# Nanobody mutants against a bacterial nucleotidyltransferase substrate binding protein

The target is a bacterial nucleotidyltransferase substrate binding protein.

Target sequence: MAEILDLTALDKATASFKVALDEYAKDTSNEFVRDACIQRFEYCYDLAAKMIARYLSMAAANPSEVKEMSFQDKVREAYSQKLLQNSWDVWWVYRDNRNKTSHSYNLNVVLEIMQDIDSFYDEVAYLLHALQTKSKTQGAS

Starting nanobody, numbered sequentially rather than by an antibody scheme: QLQLVESGGGLVQAGGSMRLSCAASRNIATAYVGWHRQAPGKQRELVAKIIGNILSYADSVKGRFTISRDNTKNTVYLQMNSLKVEDTAVYYCAARLPNDTPYYWGQGTQVTVSS

This is the structural model for those sequences.
């Protein structure tokens, strides 16, 4: 049973995502860097969702109840616990963007996703910091 | 199912101000709304967006443009100050709704900044 929250993958993915976003900002016509940004968005999104679910399960009296929660409810709960800057009123956009990378990959869709990618990075960086802080503190917040 | 109508465009001198409006046919409080522009020969670009309480701007317009929303009027605004000739474009309002796949687009409004 993995009861210890291991943030190594999320930490590395978040740093890698930042590197790609910084390179893209230098030349937004660079389609290879744009593809890297999309791939790192996907990876960070999947890891963020996984870490949210794992944390909530570890904190819950009944982890099976967390397993039954919708992703929307997990986001709302993580927000209420101060793990996220924004609740579902923003996160639905990131979920839709993630779904689009699985089904359609034309240039228009890619450019639409890139419009939200910096704000998603801010959210994942916040989540990482919040989880790191909670793993270091005991009995507080 | 969502209709968007832009208004407020026209001709303005460099350094001037202009406010664009995007009127929606229904409630947009939970919508992702953005202002996009397309200059001749250029790709369409997002210049400002509002999602929940997040406002964000393209670097080229930061400090000059402000997006806002009036939910009682189902309207999103783009206040454009200190306009430059390079701001000349057709400006489009676009929106996405939760649990709805398509982007909804307005017809566009022309903004022309003369020197």
């Amino acid at each position: 049973m993995a009861e210890i929250l291991d943030l190594t993958a999320l930490d590395k993915a978040t740093a890698s995502f930042k590197v790609a976003l910084d390179e893209y900002a230098k030349d937004t016509s660079n389609e290879f860097v744009r593809d890297a940004c999309i791939q790192r968005f996907e990876y960070c999104y999947d890891l963020a969702a996984k870490m949210i679910a794992r944390y909530l399960s570890m904190a819950a009296a009944n982890p099976s109840e967390v397993k039954e929660m919708s992703f929307q409810d997990k986001v709302r709960e993580a927000y209420s616990q101060k793990l996220l800057q924004n609740s579902w009123d923003v996160w639905w956009v990131y979920r839709d963007n993630r779904n689009k990378t699985s089904h359609s990959y034309n240039l228009n869709v890619v450019l639409e996703i890139m419009q939200d990618i910096d704000s998603f990075y801010d959210e994942v960086a916040y989540l990482l910091h919040a989880l790191q802080t909670k793993s270091k503190t005991q009995g507080a917040s | 199912q969502l209709q968007l109508v832009e208004s407020g465009g026209g001709l303005v001198q460099a350094g001037g101000s202009m406010r664009l409006s995007c009127a929606a046919s229904r409630n947009i409080a939970t919508a992702y709304v953005g202002w996009h522009r397309q200059a001749p020969g250029k790709q369409r670009e997002l210049v400002a967006k509002i999602i929940g309480n997040i406002l964000s701007y393209a670097d080229s317009v930061k400090g000059r443009f402000t997006i806002s929303r009036d939910n009682t009027k189902n309207t999103v605004y783009l206040q454009m100050n200190s306009l430059k000739v390079e701001d000349t474009a057709v400006y489009y309002c676009a929106a996405r709704l939760p649990n709805d796949t398509p982007y909804y687009w307005g017809q566009g409004t022309q903004v022309t900044v003369s020197s």

All structures and binding effects described here are computed predictions that only experiments could confirm.

1. What does p.Tyr32Leu, in the binder's CDR1, do to the starting design? Result: The mutant ranks about the same, and the starting design is kept. Tyr32 rests against target Trp92, Val93 and Asp116 and hydrogen-bonds to the aspartate. Leucine keeps only the Trp92 and Val93 contacts, which suggests that covering this hydrophobic patch matters more than the hydrogen bond.

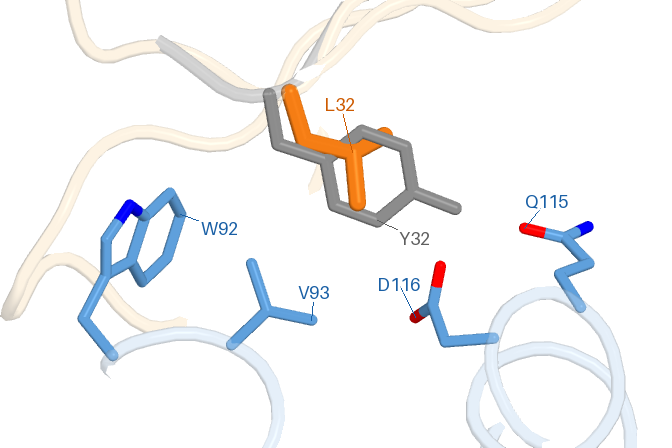
Binder p.Tyr32Leu, with the old side chain gray, the new one orange, and target Trp92, Val93, Gln115 and Asp116 blue. Dashes in these pictures mark polar contacts in a single prediction; the description keeps to bonds found in a majority of the models.

2. How does p.Ile51Val in CDR2 fare with p.Arg96Val and p.Tyr103Asn in CDR3? Result: The mutant ranks far lower than the start. Originally, binder Ile51 touches target Val90 and Val93, Arg96 forms salt bridges with target Asp96 and Asp116, and Tyr103 lies against target Glu112. The mutant cannot be placed reliably. All the replacements are smaller and valine cannot pair with acids, but no single cause is isolated.

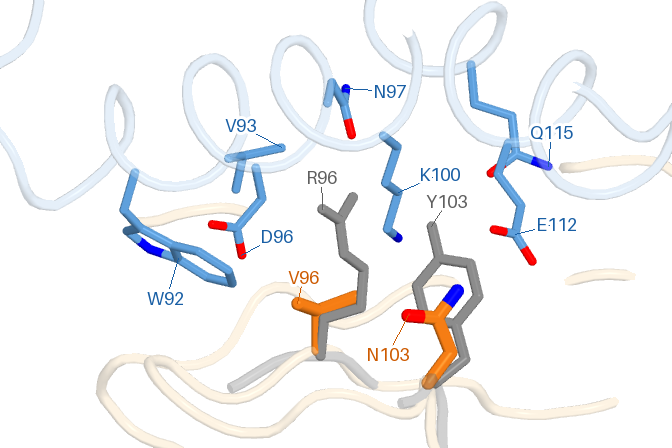
Mutations p.Arg96Val and p.Tyr103Asn, overlaid on the earlier pose beside target Trp92, Asp96 and Glu112.

3. What happens with p.Arg96Asn alone? Result: It brings a large predicted loss, with no dependable binding geometry. Besides its salt bridges, binder Arg96 leans on target Trp92 and hydrogen-bonds to target Asn97. Short, neutral asparagine probably cannot replace that reach and charge, which appear to outweigh any repulsion from nearby target Lys100.

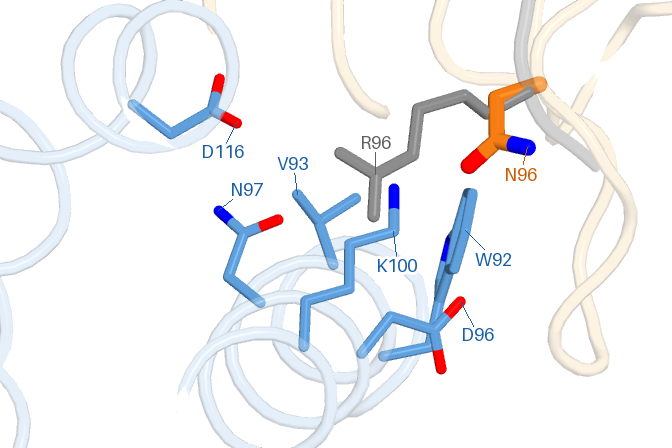
Mutation p.Arg96Asn, overlaid on the earlier pose beside target Trp92, Asp96, Asn97, Lys100 and Asp116.

4. What follows from combining p.Thr30Ile and p.Tyr32Asn in CDR1 with p.Pro98Phe in CDR3? Result: The mutant heavily underperforms the start in silico. Binder Tyr32 and Pro98 originally sit against target Trp92, which Thr30 only grazes, and the new contacts are uncertain. Polar asparagine may suit this patch poorly, or phenylalanine may crowd it.

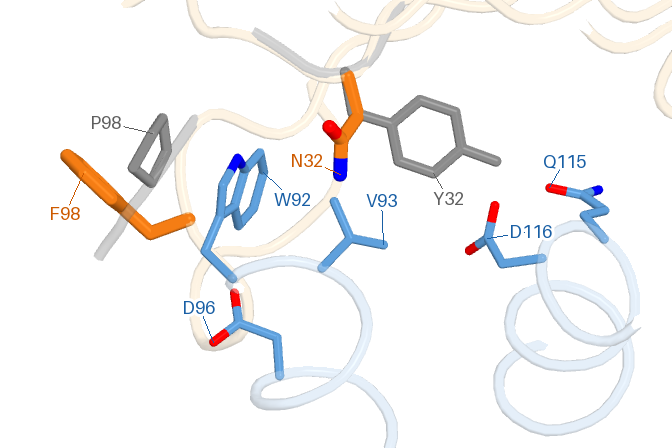
Mutations p.Tyr32Asn and p.Pro98Phe, overlaid on the earlier pose beside target Trp92, Val93 and Asp116.

5. Where do p.Ala31Lys, p.Gly52Leu and p.Leu97Trp, one in each CDR, leave the design? Result: It ranks far lower, and no convincing complex emerges. In the start, binder Ala31 has no consistent partner, Gly52 brushes target Asp89, and Leu97 brushes target Trp92. Such faint contacts do not explain the loss, although the added bulk might distort the loops.

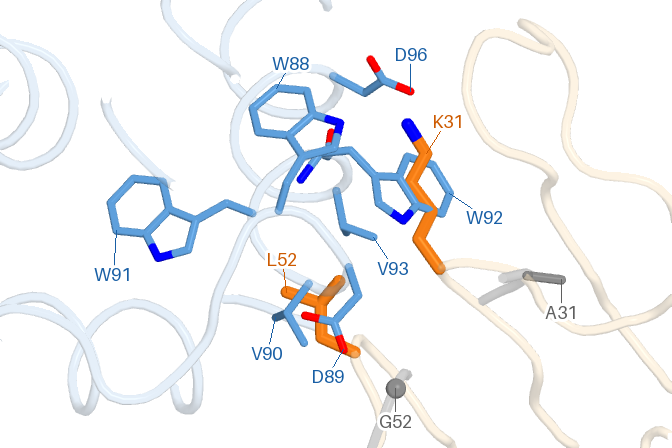
Mutations p.Gly52Leu and p.Ala31Lys, overlaid on the earlier pose beside target Asp89, Val90 and Trp92.

6. How does p.Pro98Ile in CDR3 compare with the start? Result: It gives a predicted gain and becomes the best design so far. Like proline, isoleucine lies against target Trp92, and neighbouring binder Asn99 now hydrogen-bonds to target Trp88. Removing the proline ring may let the loop adjust while keeping a hydrophobic side chain on the tryptophan.

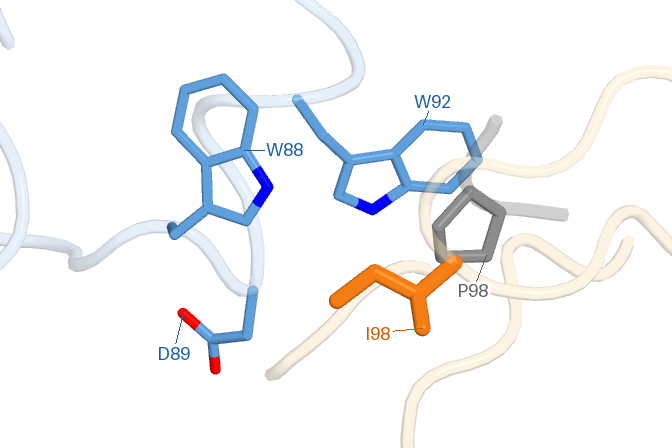
Mutation p.Pro98Ile with target Trp88, Asp89 and Trp92.

7. With Ile98 carried forward, what does p.Asp100Trp in CDR3 do? Result: The predicted loss is large. Binder Asp100 only skims target Trp92, and the mutant has no reliable placement, so the contacts leave the cause open. A large aromatic ring replacing a small charged group could disturb the loop.

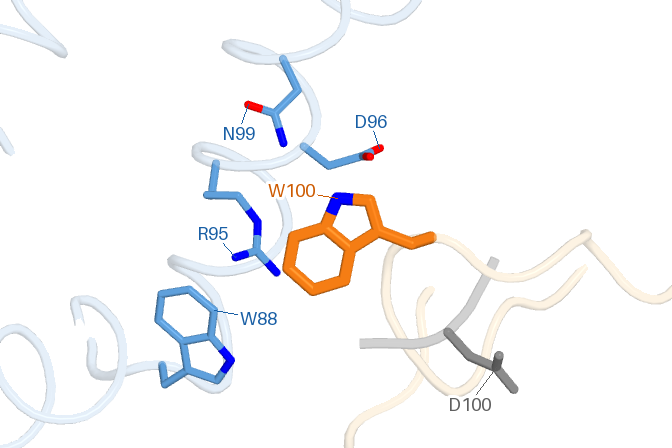
Mutation p.Asp100Trp, overlaid on the earlier pose beside target Trp88, Arg95, Asp96 and Asn99.

8. What is the effect of p.Leu97Ser in the same loop? Result: This mutant ranks far below the best design so far. Binder Leu97 hardly meets target Trp92, yet with serine the complex cannot be modelled with confidence. Leucine may instead support the shape of CDR3, positioning its neighbours Arg96 and Ile98.

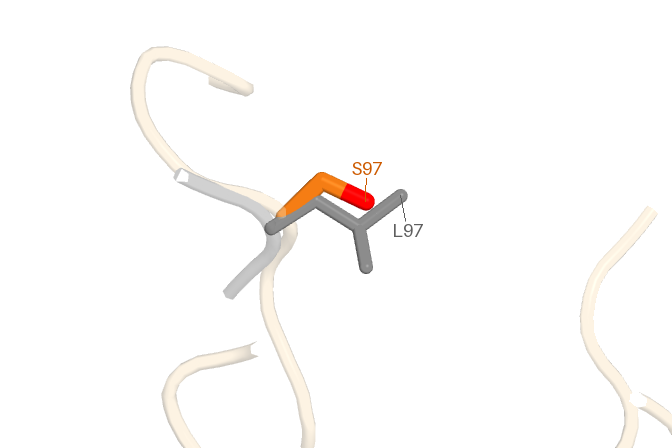
Mutation p.Leu97Ser, with no target residue close enough to be drawn.

9. How do p.Thr30Leu, p.Tyr57Asn and p.Leu97Tyr, spread across the CDRs, fare together? Result: The mutant ranks lower and is set aside. Binder positions 30 and 97 lose their light touch on target Trp92, while position 57 still grazes target Gln115. Elsewhere, binder Tyr32 loses its contact with target Val93 and its hydrogen bond to Asp116, and binder Ile51 leaves Trp92. Framework Arg44 gains a backbone hydrogen bond to target Asn108, and framework Leu46 gains contacts with target Glu112 and Gln115, apparently without compensating.

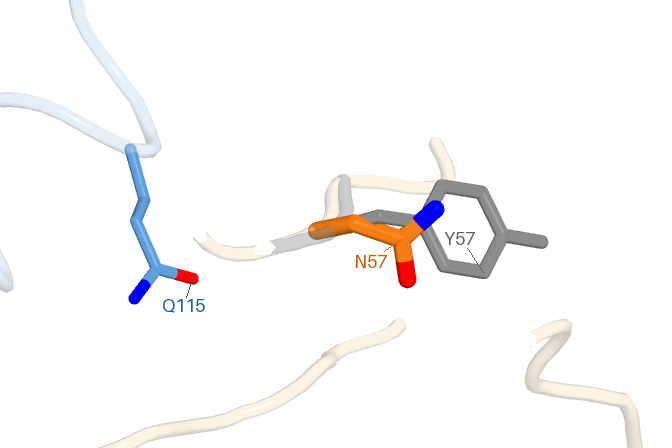
Mutation p.Tyr57Asn with target Gln115.

10. What does p.Ile54Phe in CDR2 change? Result: The mutant underperforms in silico by a wide margin. Isoleucine nestles against target Val90 and Ser119, whereas phenylalanine meets target Gln85 and the binder shifts. Binder Tyr32 and Ile51 come off target Trp92, although contacts form elsewhere with target Gln115 and Glu112. The ring is probably too large for the space isoleucine fills.

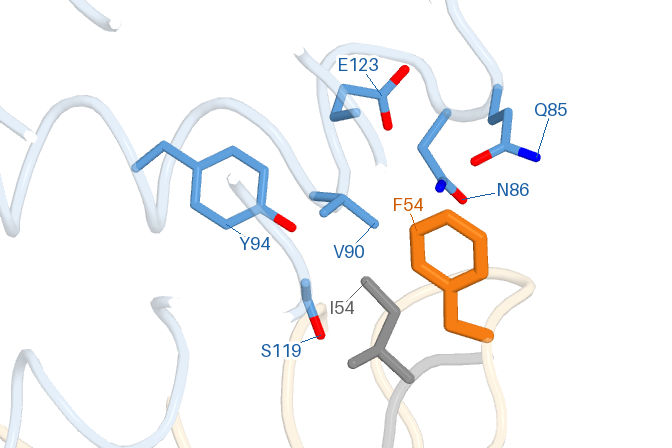
Mutation p.Ile54Phe with target Gln85, Asn86, Val90 and Ser119.

11. What happens when p.Tyr32Leu joins the CDR3 mutations p.Asn99Asp and p.Asp100Glu? Result: The mutant ranks higher, and all three mutations are carried forward. Binder Leu32 still covers target Trp92 and Val93 but gives up the hydrogen bond to Asp116. Binder Asp99 keeps the hydrogen bond to target Trp88 with less packing, Glu100 remains peripheral, and Ile51 loses contact with target Trp92. These contacts do not explain the gain. Since p.Tyr32Leu alone makes little difference in the starting design, the CDR3 changes or the combination may be responsible.

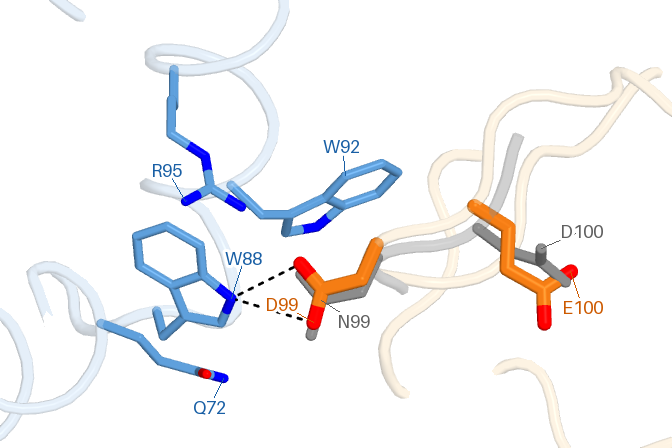
Mutations p.Asn99Asp and p.Asp100Glu with target Gln72, Trp88, Trp92 and Arg95.

12. How does this design respond to p.Thr30Val, p.Lys49Asp and p.Ile98Val? Result: It suffers a large predicted loss and has no trustworthy docked arrangement. Beforehand, Lys49 in CDR2 forms a salt bridge with target Asp116, binder Ile98 touches target Trp88 and Trp92, and binder Thr30 is marginal. Putting an acid opposite Asp116 plausibly causes repulsion, though the shorter Val98 could contribute too.

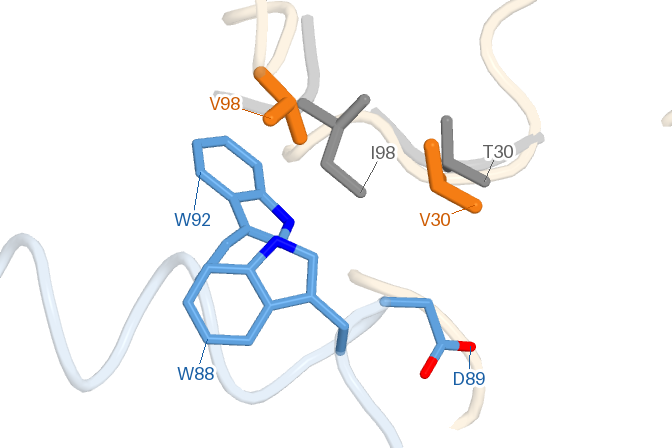
Mutations p.Ile98Val and p.Thr30Val, overlaid on the earlier pose beside target Trp88, Asp89 and Trp92.

13. What comes of p.Ile51His and p.Ser56Leu in CDR2 with p.Tyr103Lys in CDR3? Result: The mutant outperforms the best design so far in silico and replaces it. Binder His51 retains isoleucine's contacts with target Val90 and Val93. Leu56 settles against target Gln115, which serine only brushed, and Lys103 replaces a hydrogen bond to target Glu112 with a salt bridge. Fuller packing and complementary charge may both help, but their shares cannot be separated.

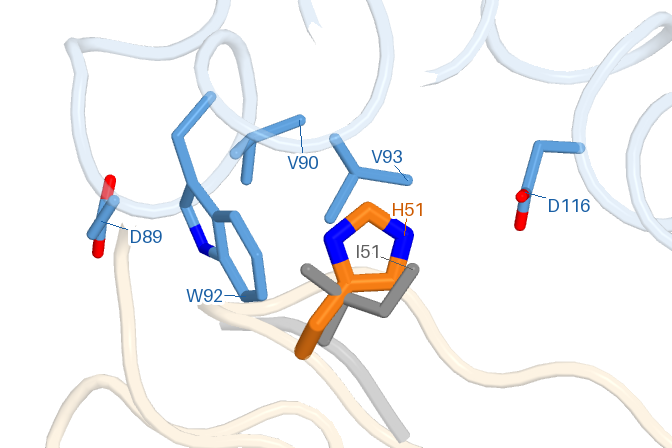
Mutation p.Ile51His with target Val90, Trp92, Val93 and Asp116.

14. Where does the design stand after p.Thr30Gln, p.Leu56Ser and p.Ile98Leu? Result: It ranks far lower. Binder Gln30 stays marginal, and Ser56 still meets target Gln115. Leu98 keeps target Trp92 but loses Trp88, against which binder Asp99 now rests, while binder Lys49 loses its hydrogen bond to Gln115. Isoleucine's branching may fit the tryptophans better, although these modest changes only partly account for so large a drop.

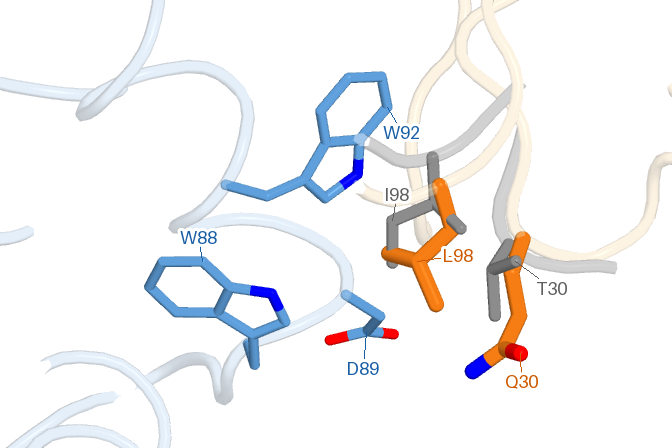
Mutations p.Ile98Leu and p.Thr30Gln with target Trp88, Asp89 and Trp92.

15. What do p.Lys49Tyr, p.Leu97Asn and p.Glu100Val do together? Result: They produce a large predicted loss, leaving the binder's placement uncertain. Lys49 had a hydrogen bond to target Gln115 and a salt bridge to target Asp116, and tyrosine lacks the charge for the latter. Binder Leu97 and Glu100 scarcely reached target Trp92, but mutant 8 suggests that a small polar residue at 97 could be costly by itself.

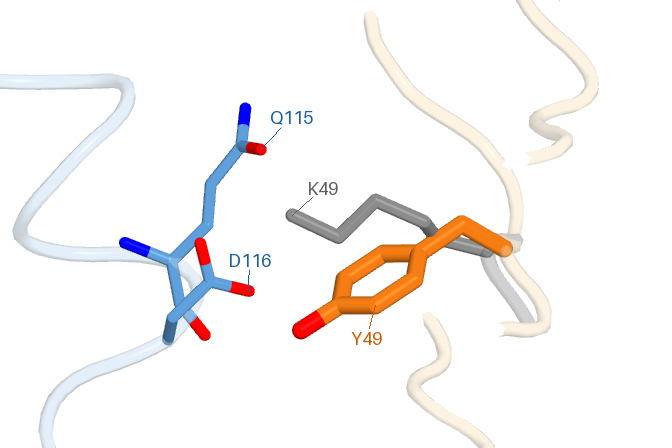
Mutation p.Lys49Tyr, overlaid on the earlier pose beside target Gln115 and Asp116.

16. How does a mutant with p.Ile54Val, p.Leu56Gln and p.Arg96Asn compare? Result: It greatly underperforms the best design so far in silico. Binder Val54 keeps target Val90 but loses Ser119, and Gln56 trades packing for a hydrogen bond to the backbone of target Gln115. Binder Asn96 loses the salt bridge to target Asp96 and most of the contact with Trp92. Binder Asp99 also loses its bond to target Trp88, while binder Thr30 and His51 gain contacts with target Trp92 and Tyr94, respectively. Given mutant 3, removing the arginine is a likely contributor.

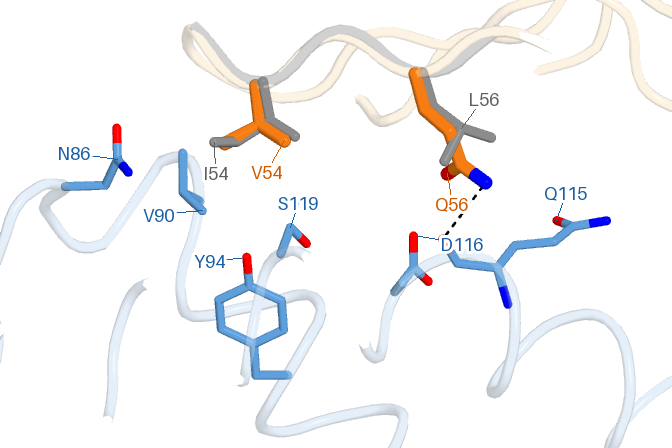
Mutations p.Ile54Val and p.Leu56Gln with target Val90, Tyr94, Gln115 and Ser119.

The best design overall is mutant 13, which ranks far higher than the start and has a confidently predicted interface. It carries p.Tyr32Leu, p.Ile51His, p.Ser56Leu, p.Pro98Ile, p.Asn99Asp, p.Asp100Glu and p.Tyr103Lys.

Final sequence: QLQLVESGGGLVQAGGSMRLSCAASRNIATALVGWHRQAPGKQRELVAKIHGNILLYADSVKGRFTISRDNTKNTVYLQMNSLKVEDTAVYYCAARLIDETPKYWGQGTQVTVSS

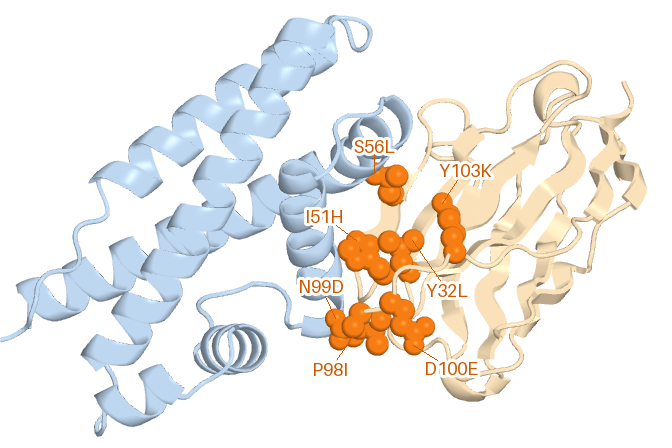
The final complex, with the target pale blue, the binder pale orange and side chains that differ from the start as orange spheres.

Against this target, the predictions favor medium-sized side chains over the hydrophobic patch: binder Ile98 on target Trp88 and Trp92, leucine or tyrosine at 32 on target Trp92 and Val93, histidine or isoleucine at 51 on target Val90 and Val93, and Ile54 on target Val90 and Ser119. They also favor long, positive side chains facing the acids, with binder Arg96, Lys49 and Lys103 pairing with target Asp96, Asp116 and Glu112, respectively. Of these charges, only Arg96 is tested alone. Binder Leu46 and Leu56 against target Gln115, and a hydrogen-bonding residue at 99 facing target Trp88, complete the modelled interface.

The predictions disfavor asparagine at binder position 96, phenylalanine at 54, tryptophan at 100 and serine in place of Leu97, even though the last two positions make little target contact. Less directly, the combined mutants argue against removing the positive charge at 49 or exchanging Ile98, even for leucine or valine.